# Nanobody edits against an Hsp20-type chaperone

The target was the Hsp20-type molecular chaperone of Salinarchaeum sp. Harcht-Bsk1.

Target sequence: MGQPSGIDEPTAAGQPSVVVPPIDVYETADEVLIHVDTPGFEEDEIELRADEQTLLVTAVREQEPEEGRSPLLLERPTHLERVVQIPPGADVEGAKATHDDGVCTVTIPKTESRRRRTIAFQ

Starting nanobody, numbered sequentially along the chain: QVQLQESGGGLVQPGGSLRLSCSASGSSSFSVRMGWYRQALGKQRELVANISYIGLTNYIDSVKGRFTISRDNAKNMVYLQMNSLKPEDTAVYFCNAIAQSGRYGRTLEEYWGQGTQVTVSS

Every structure and binding effect described here was predicted by computation rather than measured.

## F to L at position 30, Y to G at position 53, L to S at position 56

Per the model, binding after these edits fell sharply below the starting design's, and the candidate could not be reliably placed. In CDR1, F30 had rested against target T54, L56 and V83; in CDR2, Y53 had met target L56, and the binder's L56 had covered target V18 and H79. Shrinking all three probably removed too much nonpolar surface.

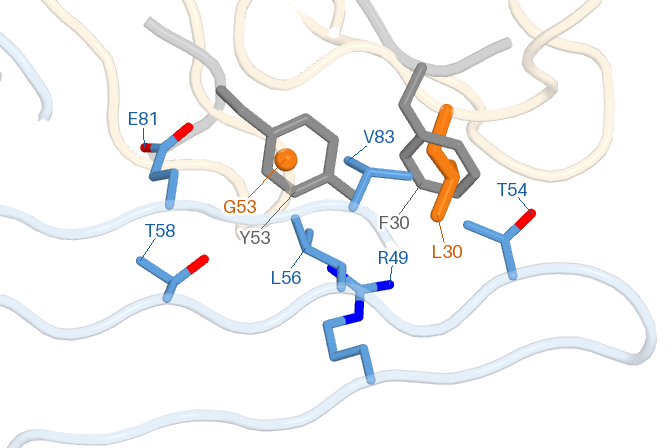
F to L at position 30 and Y to G at position 53 near target T54, L56 and V83, with old side chains gray, new ones orange and target residues blue. Only one of the repeated predictions is pictured each time, with dashes for its possible hydrogen bonds; the description keeps to bonds found in a majority of the models.

## S to A at position 52, G to W at position 105, E to F at position 110

For this candidate, predicted binding was far lower, with no dependable placement. Alanine could not supply the hydrogen bond from CDR2's S52 to target E81. The aromatics replaced CDR3 residues that had only grazed the target, and their contribution remained unknown.

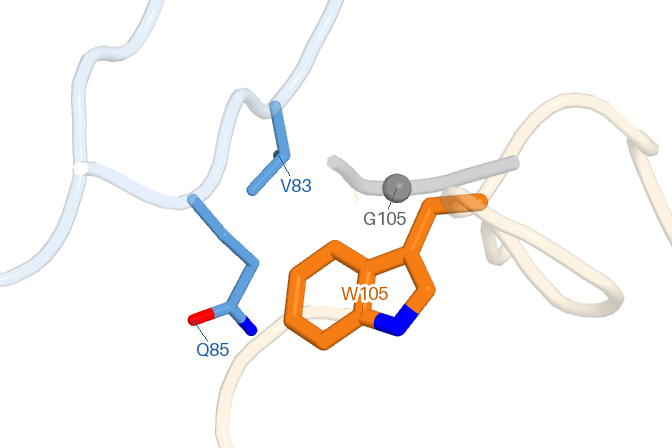
G to W at position 105, with target V83 and Q85.

## R to H at position 33

This CDR1 edit brought a decline in predicted binding and left the pose uncertain. R33 had formed a salt bridge with target D8, which the shorter, mostly neutral histidine probably could not maintain.

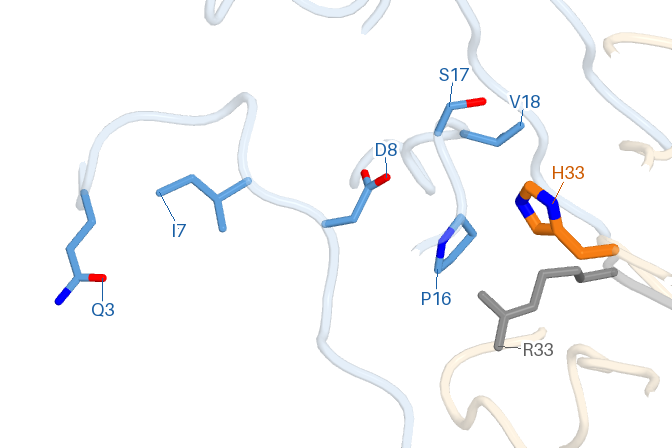
R to H at position 33, with target I7, D8 and V18.

## V to L at position 32, I to L at position 98, R to P at position 103

In the presence of these edits, modelled binding appeared enhanced, and the candidate became the running best. In CDR1, the longer L32 settled against target E81, which valine had only brushed. In CDR3, L98 newly skimmed target S5 and G6, while position 103 stayed marginal. The pose shifted, bringing binder L108 onto target V20, and no single edit could be credited.

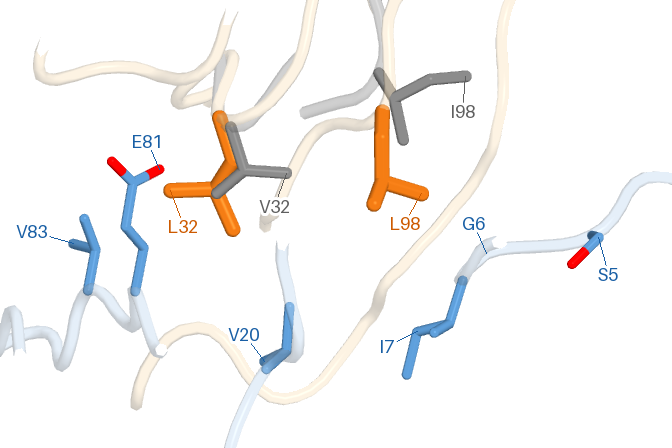
V to L at position 32 and I to L at position 98, with target S5, G6 and E81.

## L to I at position 32, S to T at position 52, Y to V at position 104

Computed binding moved steeply downward from the running best, and no reliable complex emerged. Branching near the backbone may have disturbed the contacts of L32 and S52 with target E81. Valine also lacked the ring that CDR3's Y104 had laid against target V25, V84 and P87.

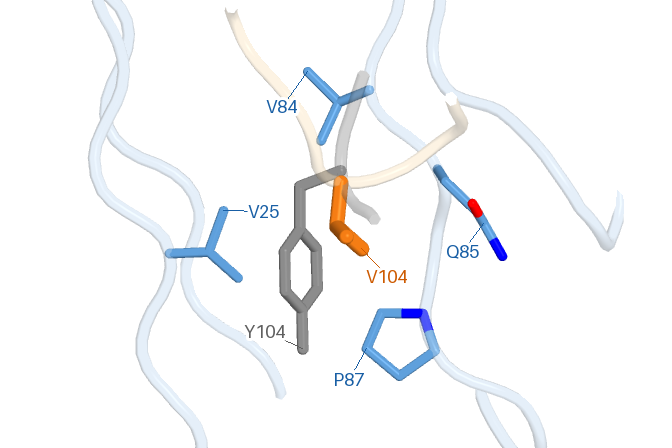
Y to V at position 104, laid onto the earlier design's pose, with target V25, V84 and P87.

## L to V at position 32, Y to F at position 53, Q to Y at position 100

For these edits, predicted binding was much lower and the placement unresolved. They shortened L32 beside target E81, removed Y53's hydroxyl, and replaced the CDR3 glutamine that hydrogen-bonded to target V83's backbone. The starting design had accommodated V32, making the other two edits likelier causes.

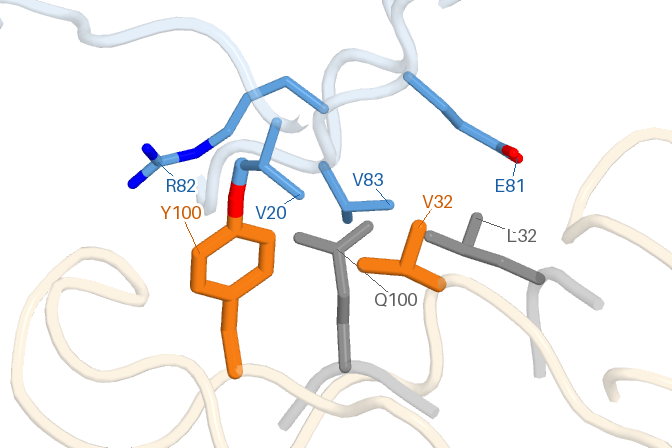
Q to Y at position 100 and L to V at position 32, with target E81, R82 and V83.

## F to M at position 30

Introducing methionine produced a decline in modelled binding. In a shifted pose, M30 kept contact with target V83 but lost target L56, suggesting that a broad ring spanned this hydrophobic patch better than a flexible chain.

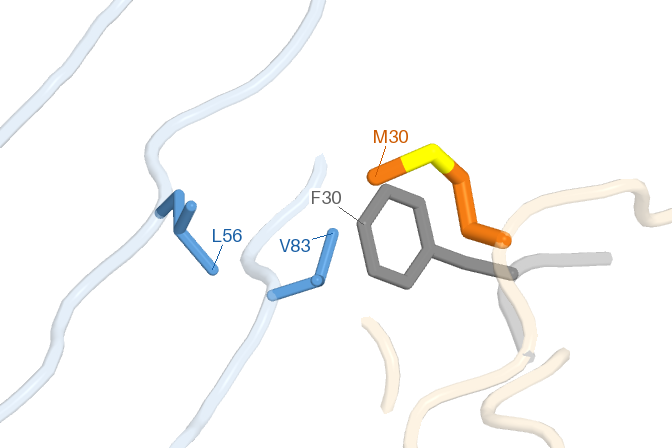
F to M at position 30, with target L56 and V83.

## S to T at position 52, Y to G at position 53, G to Q at position 102

With these edits, predicted binding appeared greatly diminished, and the pose was indeterminate. Glycine removed Y53's contact with target L56 and may have loosened the backbone that hydrogen-bonded to target E81. The effects of T52, and of Q102 at the interface's edge, could not be separated from this.

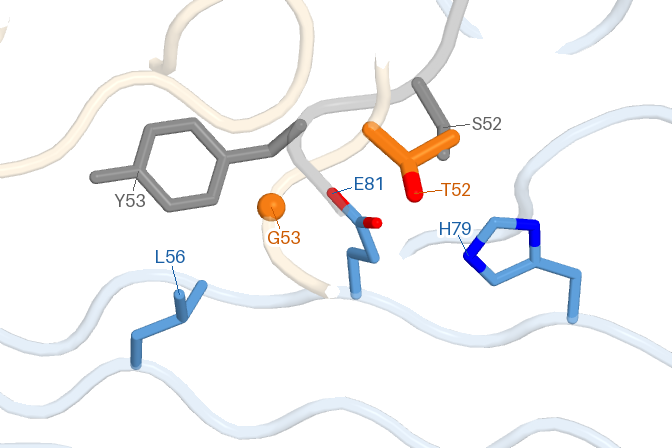
Y to G at position 53 and S to T at position 52, with target L56, H79 and E81.

## L to I at position 56, G to F at position 105, R to A at position 106

Per the model, binding moved upward, and all three edits were carried forward. F105 lay against target V83 and Q85, where glycine had offered only a backbone hydrogen bond to target R82. As the pose shifted, I56 exchanged target V60 for P16 and V18 while keeping H79; position 106 remained peripheral. Added nonpolar contact plausibly outweighed losses such as S52's hydrogen bond to target E81.

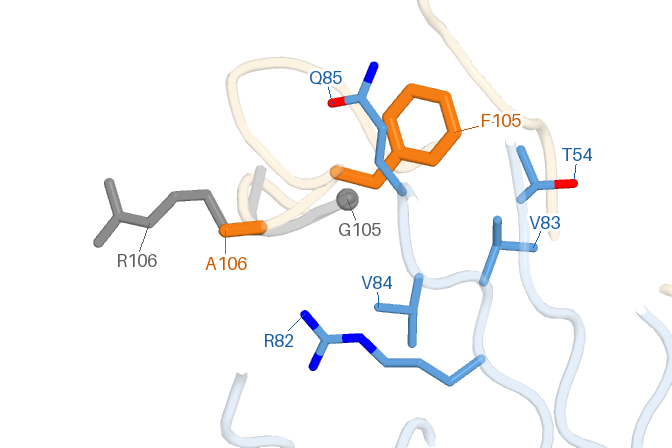
G to F at position 105 and R to A at position 106, with target R82, V83 and Q85.

## L to F at position 32, S to N at position 52, I to T at position 56

For this combination, computed binding was far lower, without a trustworthy pose. L32 had touched target V20 and E81, and both S52 and I56 had met target V18. Greater polarity in CDR2 may have suited that hydrophobic residue poorly.

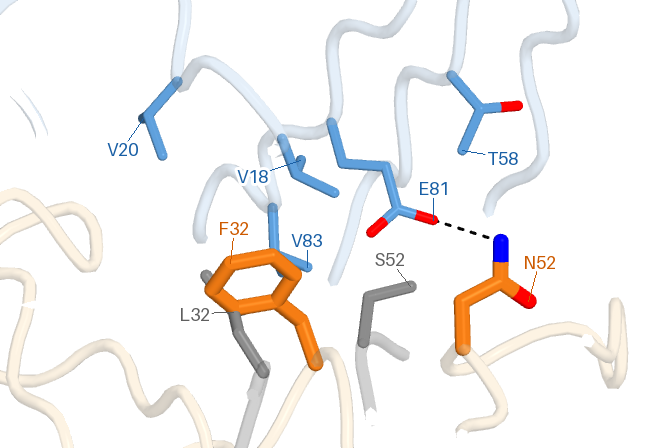
L to F at position 32 and S to N at position 52, with target V18, V20 and E81.

## F to Y at position 30, R to S at position 33, S to L at position 52

Introducing these edits gave a large decline in predicted binding. Y30 added contact with target T54, but S33 lost arginine's hydrogen bond to target G6's backbone, and L52 met target H79 instead of V18. The displaced pose also broke binder I54's backbone hydrogen bond to target E81, possibly a costly loss.

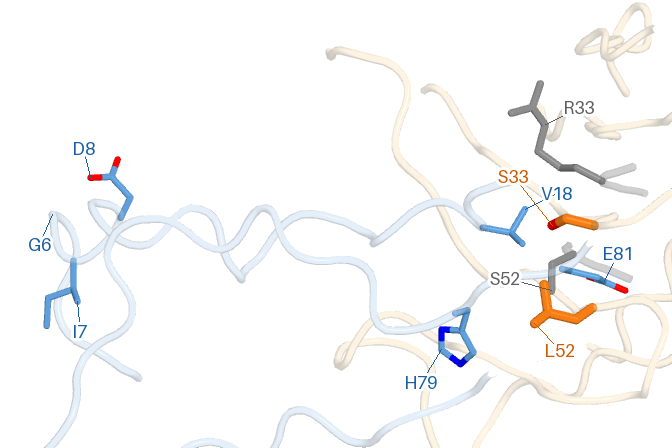
S to L at position 52 and R to S at position 33, with target G6, V18 and H79.

## I to V at position 56

In the presence of valine, modelled binding appeared essentially unaffected, and isoleucine was retained. V56 reached the same target residues, P16, V18 and H79, so the extra carbon seemed dispensable.

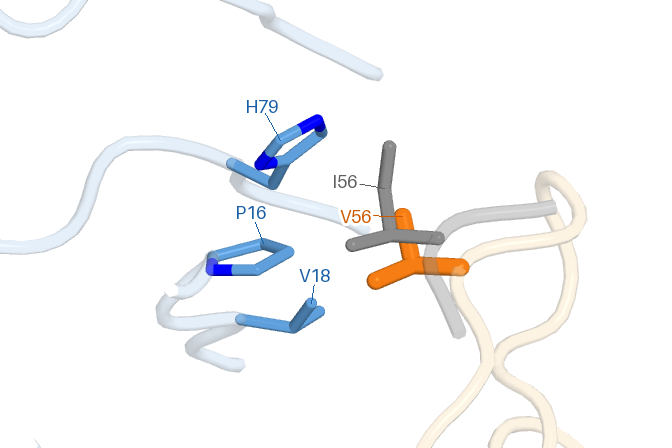
I to V at position 56, with target P16, V18 and H79.

## S to Y at position 52, I to Y at position 54, Q to W at position 100

Predicted binding moved downward after these edits. Y52 stayed on target V18, Y54 gained a hydrogen bond to target R49, and W100 spread onto target V20 and R82 but lost the hydrogen bond to V83. Binder L32 and L108 left target V20, suggesting that the bulky rings displaced existing contacts.

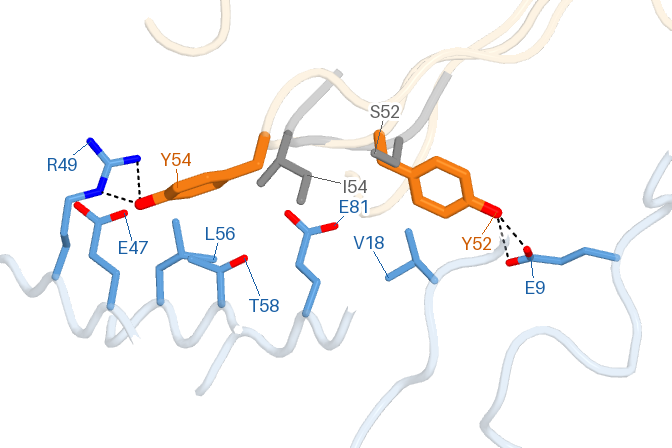
I to Y at position 54 and S to Y at position 52, with target V18, R49 and T58.

## N to R at position 58, G to D at position 102, Y to K at position 104

For these charged replacements, computed binding was much lower. R58, in CDR2, gained a hydrogen bond to target E9's backbone, but D102 and K104 made no lasting contact. Y104's hold on target Q85 and P87 vanished, as did Q100's on target V83, so CDR3's loosening probably dominated.

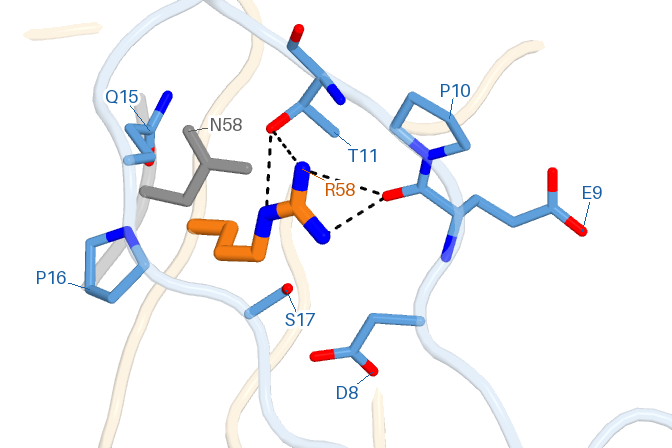
N to R at position 58, with target D8, E9 and Q15.

## I to T at position 56, L to T at position 98, Y to H at position 104

These edits brought a decline in predicted binding. T56 kept only target H79, T98 lost leucine's contact with target I7, and H104 merely grazed target Q85. Since similarly sized valine had kept target P16 and V18, threonine's polarity may have contributed at position 56.

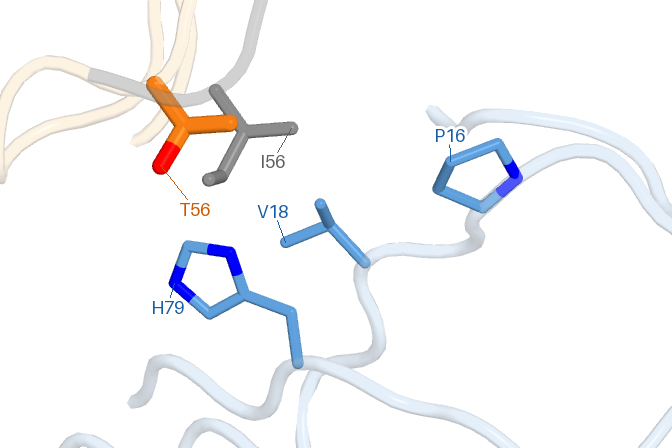
I to T at position 56, with target P16, V18 and H79.

## L to F at position 32

With this edit alone, modelled binding appeared diminished. F32 retained target V20 and E81 and added V18, so the contacts did not explain the decline.

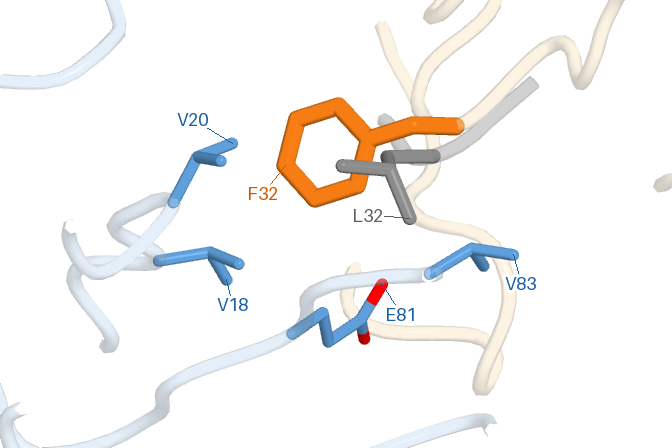
L to F at position 32, with target V18, V20 and E81.

## L to Y at position 32, N to L at position 58, Q to V at position 100

Per the model, binding moved neither clearly up nor down, and the running best stood. V100 still touched target V83 but lost glutamine's hydrogen bond to its backbone. Y32 supplied such a bond instead, perhaps compensating, while L58 stayed marginal.

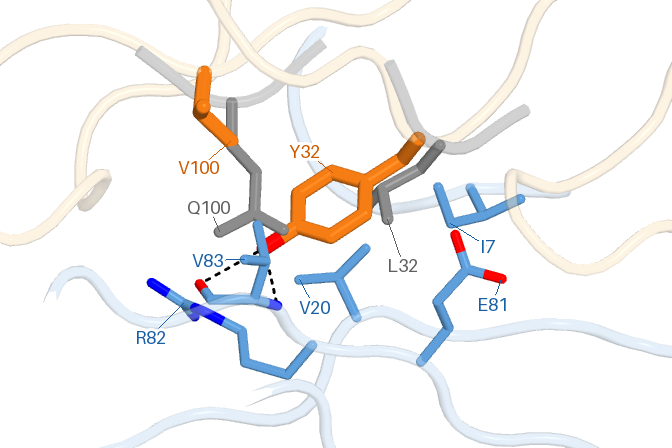
L to Y at position 32 and Q to V at position 100, with target V20, R82 and V83.

## L to S at position 108

For this CDR3 edit, predicted binding was higher, and serine was kept. Like leucine, it touched target V20. The pose shifted: S52 regained its hydrogen bond to target E81, R33 met target V18, and I56 traded target P16 for V60. The smaller side chain may have allowed this reseating.

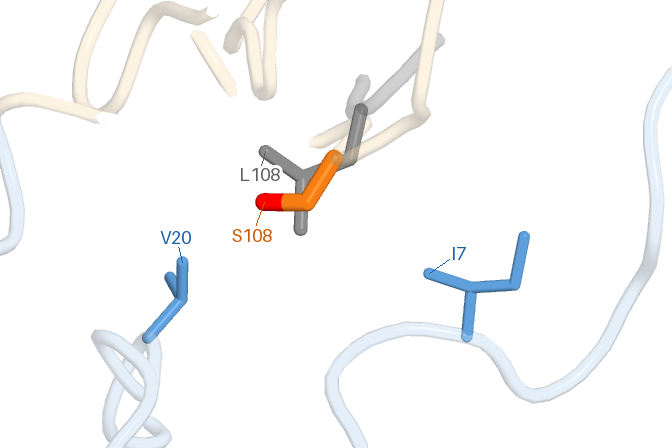
L to S at position 108, with target I7 and V20.

## The resulting design and the target's preferences

The best design overall carried L32, I56, L98, P103, F105, A106 and S108. Its predicted binding far exceeded the starting design's, although its interface was modelled with only moderate confidence.

Final sequence: QVQLQESGGGLVQPGGSLRLSCSASGSSSFSLRMGWYRQALGKQRELVANISYIGITNYIDSVKGRFTISRDNAKNMVYLQMNSLKPEDTAVYFCNALAQSGPYFATSEEYWGQGTQVTVSS

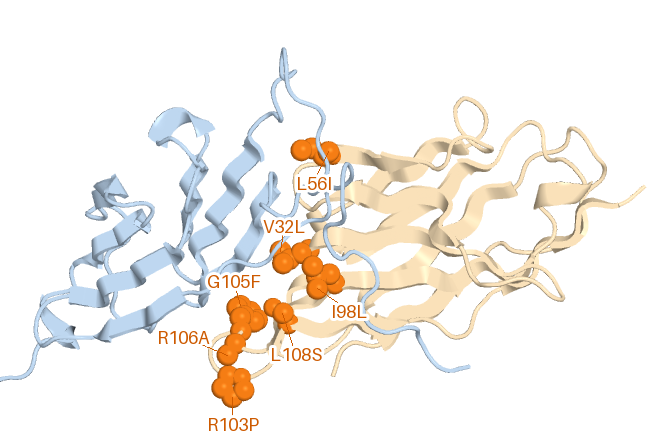
The whole final complex, with the target pale blue, the binder pale orange and side chains differing from the start as orange spheres.

The predictions favored a binder that hydrogen-bonded along the target strand from E81 to Q85 and covered the nonpolar surface beside it. Target E81 engaged the small, polar S52 and the backbones of Y53 and I54. Target V83 received F30, F105 and Q100, whose hydrogen bond Y32 seemed able to replace, and the backbones of F105 and Y104 bonded to target R82 and Q85.

Single edits supported phenylalanine over methionine at binder position 30, leucine over phenylalanine at 32, arginine over histidine at 33 in the starting design, isoleucine or valine at 56, and serine over leucine at 108. Combined edits suggested, less firmly, keeping S52, L98 and the tyrosines at 53 and 104. The predictions disfavored polar residues at 56, added charge at 102 and 104, and bulk that gained contacts while displacing established ones.